Scientist: The target is a carrot TF-B3 domain-containing protein, possibly just one domain of it: MDLSGVVVEKFIKILTIADMESDEMKLPGKIISKYGNLIPNTFLLKFLNGYEVPVMHNEENGTISGLSTVYADLDLKVGEMLVFEFDGSMHFNVYVIGTDRLEIEYPCVVHQFQKTRPRNGISLPLKYHTRFLV

The starting binder is a nanobody, numbered sequentially rather than by an antibody scheme: QVQLQESGGGLVQAGGSLRLSCAASGSTFGIQRMGWYRQAPGKLRELVAAINNRGFTLYADSVKGRFTISRDNAKNTVYLQMNSLKAEDTAVYYCNAIQVLRNWPYEYWGQGTQVTVSS

Co-folded model of the target and the binder:
Amino acid sequence: MDLSGVVVEKFIKILTIADMESDEMKLPGKIISKYGNLIPNTFLLKFLNGYEVPVMHNEENGTISGLSTVYADLDLKVGEMLVFEFDGSMHFNVYVIGTDRLEIEYPCVVHQFQKTRPRNGISLPLKYHTRFLV
Amino acid sequence: QVQLQESGGGLVQAGGSLRLSCAASGSTFGIQRMGWYRQAPGKLRELVAAINNRGFTLYADSVKGRFTISRDNAKNTVYLQMNSLKAEDTAVYYCNAIQVLRNWPYEYWGQGTQVTVSS
Repeated sequence: MDLSGVVVEKFIKILTIADMESDEMKLPGKIISKYGNLIPNTFLLKFLNGYEVPVMHNEENGTISGLSTVYADLDLKVGEMLVFEFDGSMHFNVYVIGTDRLEIEYPCVVHQFQKTRPRNGISLPLKYHTRFLV
Repeated sequence: QVQLQESGGGLVQAGGSLRLSCAASGSTFGIQRMGWYRQAPGKLRELVAAINNRGFTLYADSVKGRFTISRDNAKNTVYLQMNSLKAEDTAVYYCNAIQVLRNWPYEYWGQGTQVTVSS
């Protein structure tokens, strides 16, 4: 079931130099206060090109981590805007607006790790989502 | 793989009560949160209540004091006790579960159960 037709929380983040040098991003205080102890330990970020990546919640700091991979995989730049839509569960839909105020053309994401299947309860951490640009 | 089966929906008069159940089956190890969403015709689906594996709960403002979520750990089942029902509670109620395996989150939905509150 996708996010179409669901109530979402929306917020933005404009990337700074400090953001790009960090693996972490603060969650807005209203999301933390609304969901409290029900905030999941892991979120799934989903982009329009089909790129999906888990990010980890640090409850003590009110942050999510794992973003340095996202910045590299999507070739994100300082000054670009991320638009987040949180479904109240575990998904963020994320959209990227370039410094020219237009949504970026999303690159084909090439993962260095092979996808593994969760059989018998074992799941390894990475999936391949590949499209090659020539 | 987790399958969710809702039960307990139906037609009820305003001011009445219903108890919804959601049983999780299949590979249920690692379920960390279960909850209820609802969707009325022409409206967006919204979170109603959730409970996690530490026993913490969350309720939508519109249902606080009237609805109670609870969990039977032995049965992998969550319940939604709905009291003082109002016409605006009329919706399809969906069970939801979040499972985390090896730091990868998975989300599951039931097929929904109709709740109709008549005046």

Where does it sit?

Colleague: Across the target's helix around Asn37 and Leu38, neighbouring strands, the N-terminus and the loop carrying Gly88 to Met90. All structures here, and all verdicts on whether binding rises, falls or holds, are computed rather than measured.

Scientist: If I introduce Asn52Thr + Arg102Asn into the binder, does binding go down?

Colleague: Yes, it's predicted to drop. In CDR2, Asn52 hydrogen-bonds to the target's Asn37 backbone; the shorter threonine keeps only the contact with target Leu38, and the binder moves. Position 102 has no steady contact either way, so the lost bond is the likelier cause.

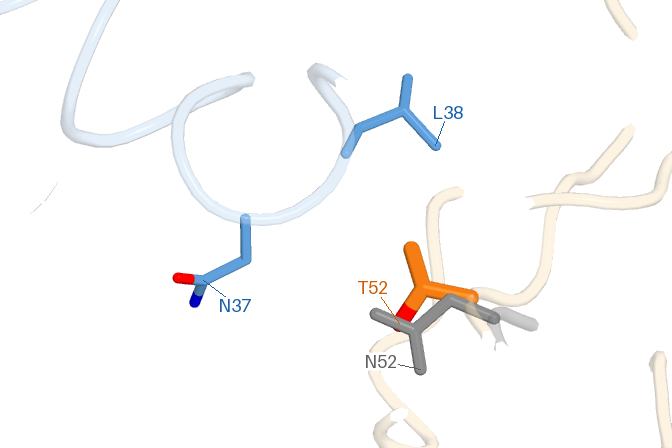
Asn52Thr near target Asn37 and Leu38, with the old side chain gray, the new orange and target residues blue. The close-ups each come from a single predicted structure, whose polar contacts are dashed; the text goes by what most predictions agree on, which may be fewer bonds.

Scientist: Is the Ala50Ser + Thr57Ile mutant a stronger binder?

Colleague: No, it's modelled as weaker. Both CDR2 positions originally graze target Leu38. Ser50 moves against it, while Ile57 loses touch. The binder shifts, and its framework lets go of target Gly5. A hydroxyl may suit that greasy leucine poorly, but neither mutation is isolated.

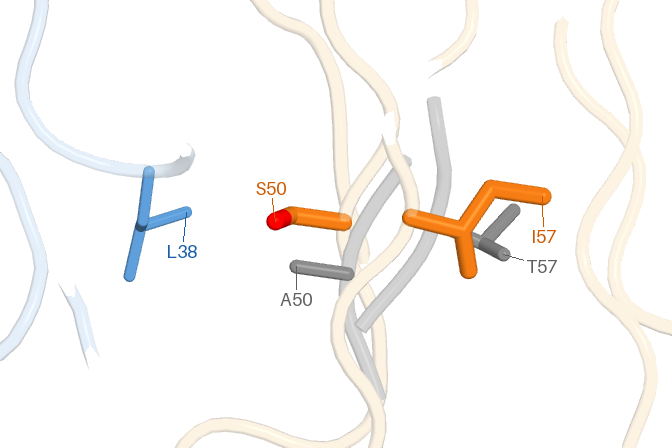
Ala50Ser + Thr57Ile beside target Leu38.

Scientist: Which way does binding move with Ile51Leu?

Colleague: Neither way, by prediction, so the baseline stays. These similar hydrophobic side chains both only brush target Leu38.

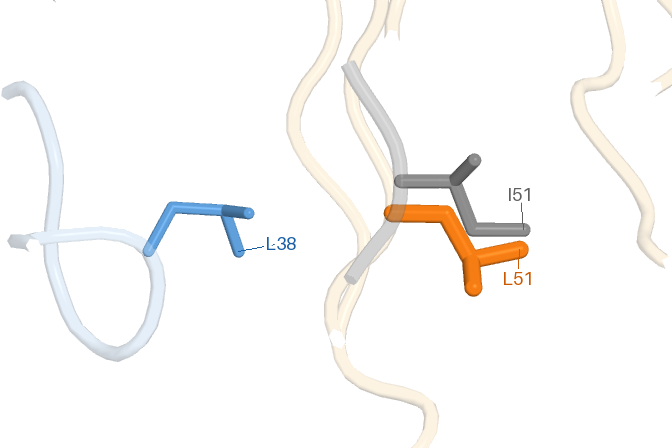
Ile51Leu beside target Leu38.

Scientist: Does Leu101Arg + Glu107Tyr reduce the binder's hold?

Colleague: Yes, the predicted hold is greatly reduced, with no reliable placement left. In CDR3, Leu101 has no steady contact, but Glu107 hydrogen-bonds to target Ser89 and His91 and lies against Met90. A bulky ring may not fit there, though Arg101 could also be responsible.

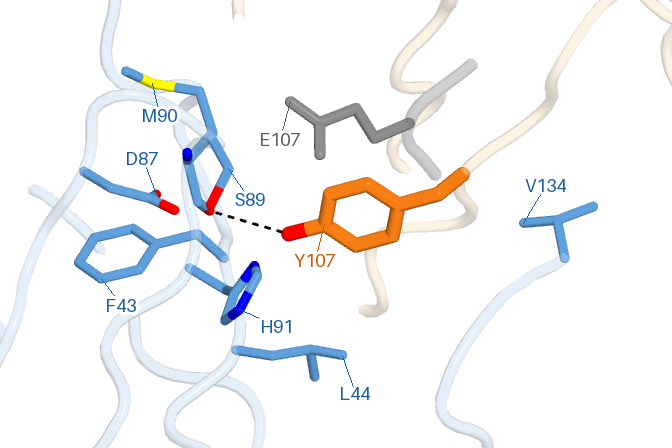
Glu107Tyr with target Asp87, Ser89, Met90 and His91.

Scientist: Does Arg102Val + Trp104Arg give the target a stronger partner than the baseline?

Colleague: No, a computed equivalent, so it isn't kept. Trp104 in CDR3 rests on target Leu44 and Pro54. Arginine keeps Leu44 and trades Pro54 for a salt bridge to target Glu52, plausibly an even exchange. Position 102 still has no steady partner.

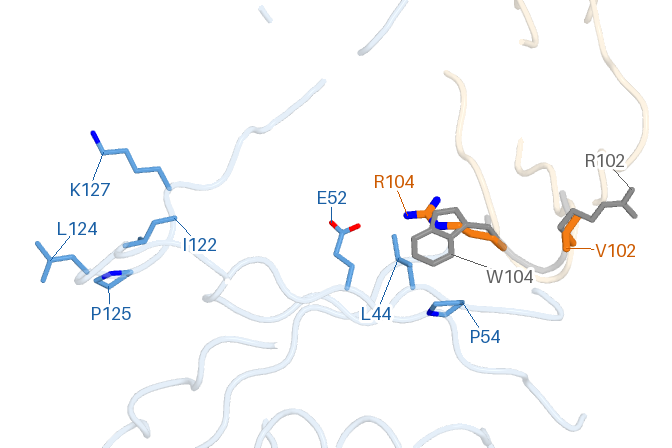
Arg102Val + Trp104Arg with target Leu44, Glu52 and Pro54.

Scientist: How would Ala50Asn + Pro105Val change the interaction?

Colleague: It's expected to weaken it sharply, and the complex can't be modelled with confidence. Pro105 nestles against target Thr42 and Met90, and its ring may brace CDR3 in a way valine can't. Alternatively, asparagine may crowd target Leu38, which Ala50 just reaches.

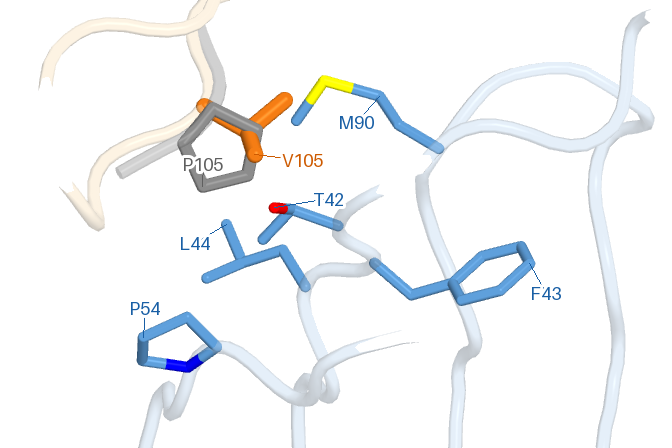
Pro105Val laid onto the earlier pose, with target Thr42, Phe43, Leu44, Pro54 and Met90.

Scientist: With Trp104Met + Glu107Asp, does binding fall?

Colleague: No, it's predicted to hold steady, leaving the baseline in place. Met104 keeps target Pro54 but loses target Leu44. Asp107 keeps target Met90, giving up the hydrogen bonds but also the unfavourable approach to target Asp87. That relief, and a new contact between binder Pro105 and target Phe43, may offset the losses.

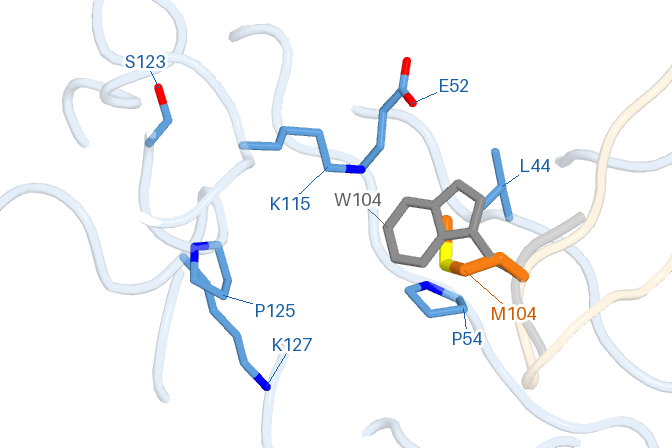
Trp104Met with target Leu44, Glu52 and Pro54.

Scientist: Is Arg33Gly + Leu101Met stronger?

Colleague: No, it's predicted to be far weaker, with no dependable binding position. Arg33 in CDR1 hydrogen-bonds to the backbone of target Leu38 and Gly88, linking helix and loop. Glycine has no side chain to do that. Since Leu101 has no steady contact, I suspect the arginine's removal.

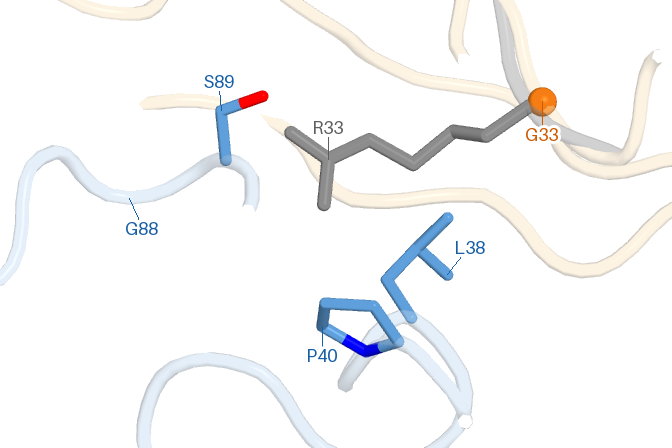
Arg33Gly laid onto the earlier pose, with target Leu38, Pro40, Gly88 and Ser89.

Scientist: What direction does binding take with Arg33Leu + Ile51Tyr?

Colleague: Downward, in the prediction. Leu33 reaches target Leu38, Pro40 and Met90, but can't supply arginine's hydrogen bonds. Tyr51 loses the faint touch on Leu38, and the binder repositions. Hydrophobic contact seems a poor substitute at 33, although the tyrosine may contribute.

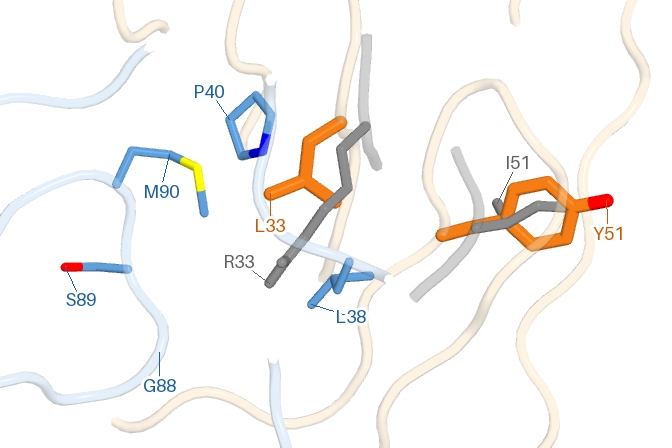
Arg33Leu + Ile51Tyr with target Leu38, Pro40, Gly88, Ser89 and Met90.

Scientist: Does Gln32Glu + Phe56Tyr loosen the hold?

Colleague: No, the modelled hold becomes firmer, and this is the new baseline. Gln32 in CDR1 hardly reaches target Asn41, whereas glutamate, a good acceptor, sits against it and hydrogen-bonds. In CDR2, either ring at 56 leans on target Asn37. The new bond may explain the gain, but the mutations come together.

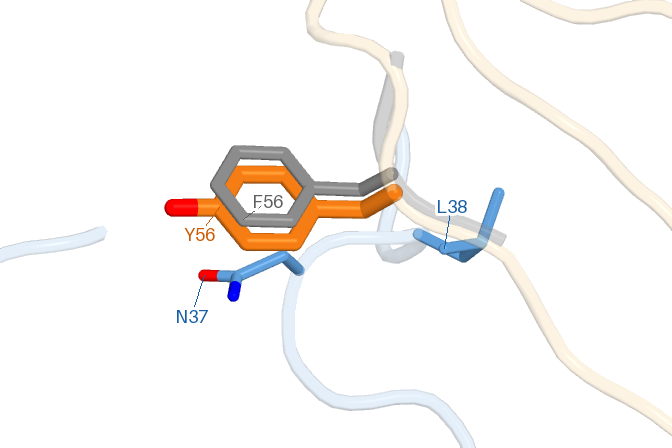
Phe56Tyr with target Asn37 and Leu38.

Scientist: Does Thr57Leu + Leu58Ala make a stronger partner than that baseline?

Colleague: No, a much weaker one by prediction. Leu58 covers target Tyr35 and Leu38, while alanine reaches only Leu38. Position 57 skims Leu38 before and after. Thinner coverage of the helix may matter with Tyr56 present, though Leu57 could share the blame.

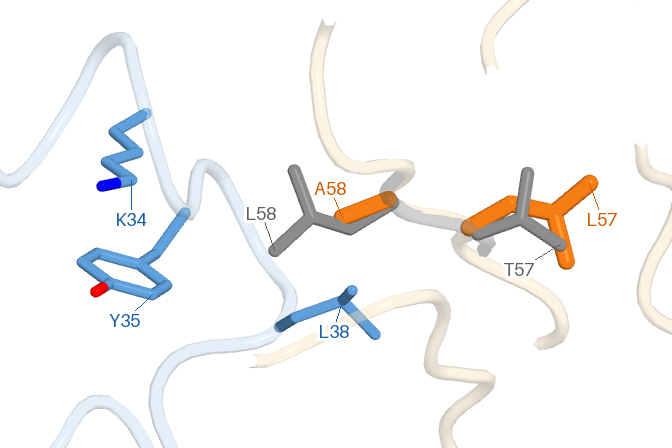
Thr57Leu + Leu58Ala, the old binder laid onto the new pose, with target Lys34, Tyr35 and Leu38.

Scientist: How would Arg33Leu + Asn52Tyr affect the interaction?

Colleague: It's computed to weaken it greatly, and no trustworthy pose emerges. The mutations remove the side chains that hydrogen-bond to the backbone of target Gly88 and Asn37, respectively. Losing both anchors probably hurts, and tyrosine may also be too large.

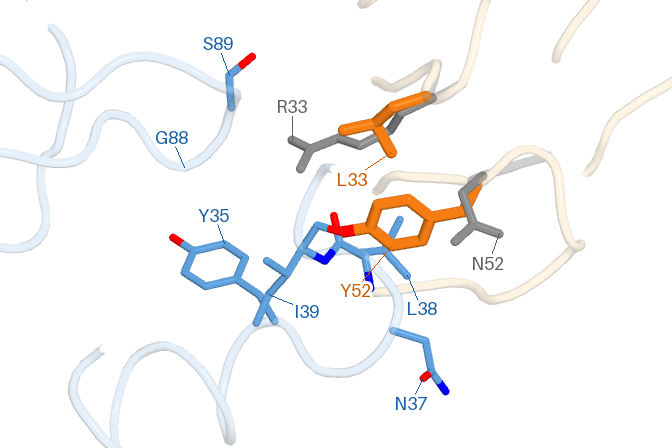
Arg33Leu + Asn52Tyr laid onto the earlier pose, with target Asn37, Leu38, Gly88 and Ser89.

Scientist: If I introduce Tyr56Lys alone, does binding go down?

Colleague: Yes, predicted binding drops steeply. Lysine still lies against target Asn37, but the binder shifts: its Arg45 loses a backbone bond to target Gly5, and its Glu107 no longer rests on target His91. Other contacts form, so the size of the drop is hard to explain.

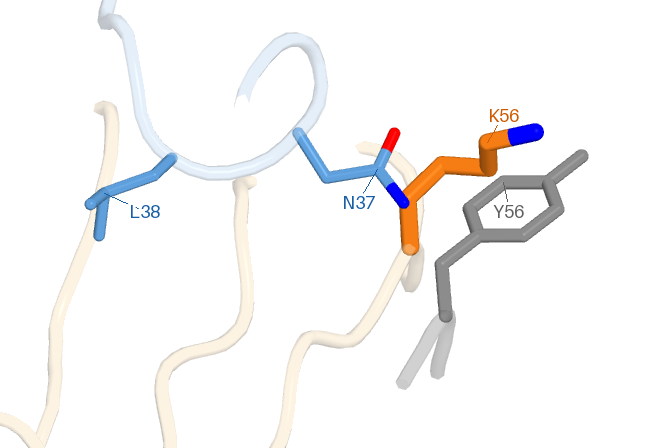
Tyr56Lys with target Asn37 and Leu38.

Scientist: Is Tyr56Lys + Leu58Ala a stronger binder?

Colleague: Yes, it's predicted to be stronger and becomes the baseline. Lys56 stays on target Asn37, and Ala58 exchanges target Tyr35 for Asn37 while keeping Leu38. The binder resettles, its Arg33 gaining hydrogen bonds to target Ser89 as its Glu32 loses one to Asn41. Each mutation appears in an earlier losing mutant, so they seem interdependent; perhaps a smaller residue at 58 permits a placement that suits lysine.

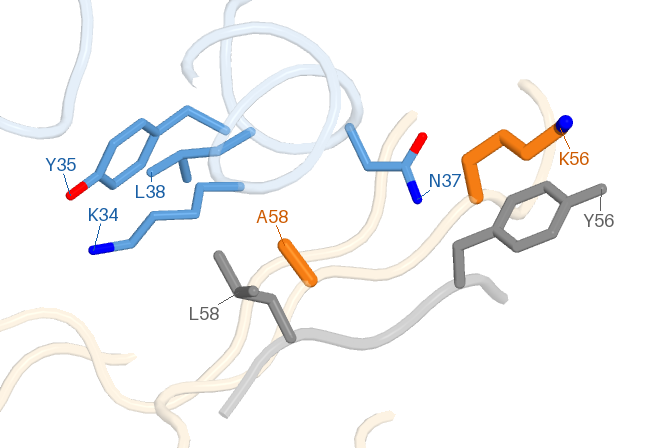
Tyr56Lys + Leu58Ala with target Lys34, Tyr35, Asn37 and Leu38.

Scientist: Which way does binding go with Arg54Asn + Trp104Tyr?

Colleague: Downward, as modelled. Arg54 in CDR2 forms salt bridges with target Glu59 and Glu60, while neutral asparagine scarcely meets Glu59. Tyr104 keeps target Leu44 and Pro54 and hydrogen-bonds to Glu52. The lost charge is the likelier cause, even though binder Lys56 picks up Glu59.

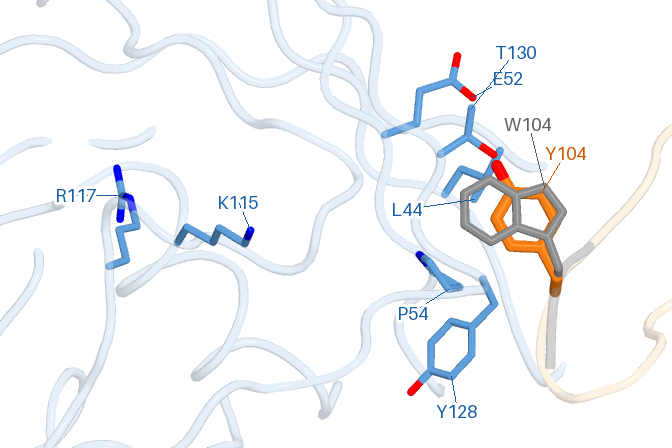
Trp104Tyr with target Leu44, Glu52 and Pro54.

Scientist: Does Ala58Val reduce the hold?

Colleague: No, it's expected to be firmer, and valine joins the baseline. Alanine touches target Asn37 and Leu38, valine only Leu38. A branched hydrophobic side chain may fit that leucine more snugly, though the contacts alone don't show why it wins.

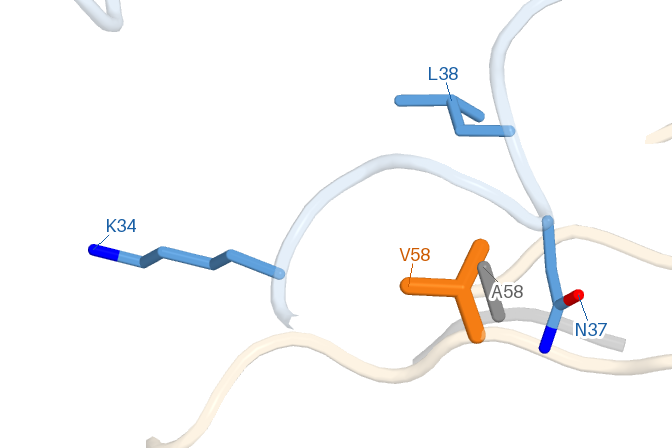
Ala58Val with target Lys34, Asn37 and Leu38.

Scientist: Does Arg54Asn + Val58Ala give a stronger partner?

Colleague: No, a weaker one, by computation. Asn54 loses the salt bridge to target Glu59, which binder Lys56 again takes up. Ala58 regains target Asn37 but undoes the valine's gain. The binder also moves, drawing its Glu32 away from target Asn41. Both mutations may contribute.

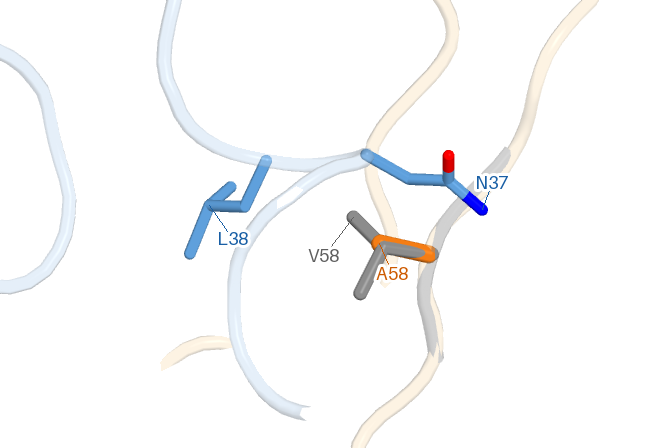
Val58Ala, the old binder laid onto the new pose, with target Asn37 and Leu38.

Scientist: Which design is best overall?

Colleague: The one carrying Gln32Glu + Phe56Lys + Leu58Val, confidently modelled and predicted to bind far better than the start: QVQLQESGGGLVQAGGSLRLSCAASGSTFGIERMGWYRQAPGKLRELVAAINNRGKTVYADSVKGRFTISRDNAKNTVYLQMNSLKAEDTAVYYCNAIQVLRNWPYEYWGQGTQVTVSS

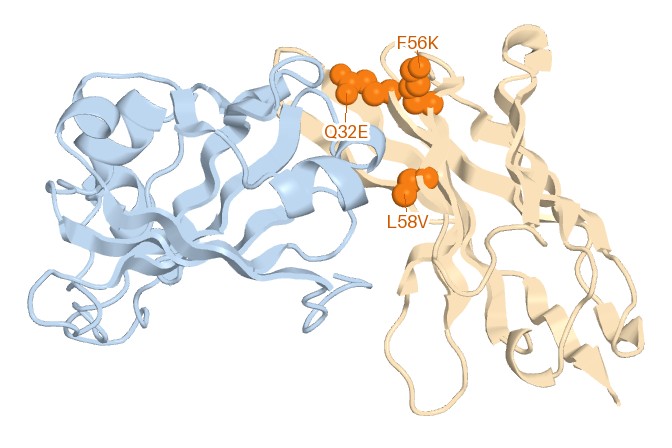
The final complex, target pale blue and binder pale orange, with side chains that differ from the start as orange spheres.

Scientist: So what does this target want from a binder?

Colleague: The predictions favor hydrogen-bonding side chains in CDR1: Arg33 for target Leu38 and Ser89, and Glu32 for target Asn41. In CDR2, they favor polar Asn52 and positive Arg54 facing target Glu59, and compact, hydrophobic Val58 on target Leu38. Lys56, against target Asn37, is favored only with a residue smaller than leucine at 58.

In CDR3, they favor keeping Pro105 against target Thr42 and Met90, and an acidic residue at 107 beside Met90. Position 104 appears more forgiving, accepting long side chains near target Leu44 and Pro54.

They count against replacing Arg33, Asn52, Arg54 or Pro105, polar residues at 50, and a bulky ring at 107, though all those warnings come from paired mutations. Neighbouring positions on the target's helix are best judged together.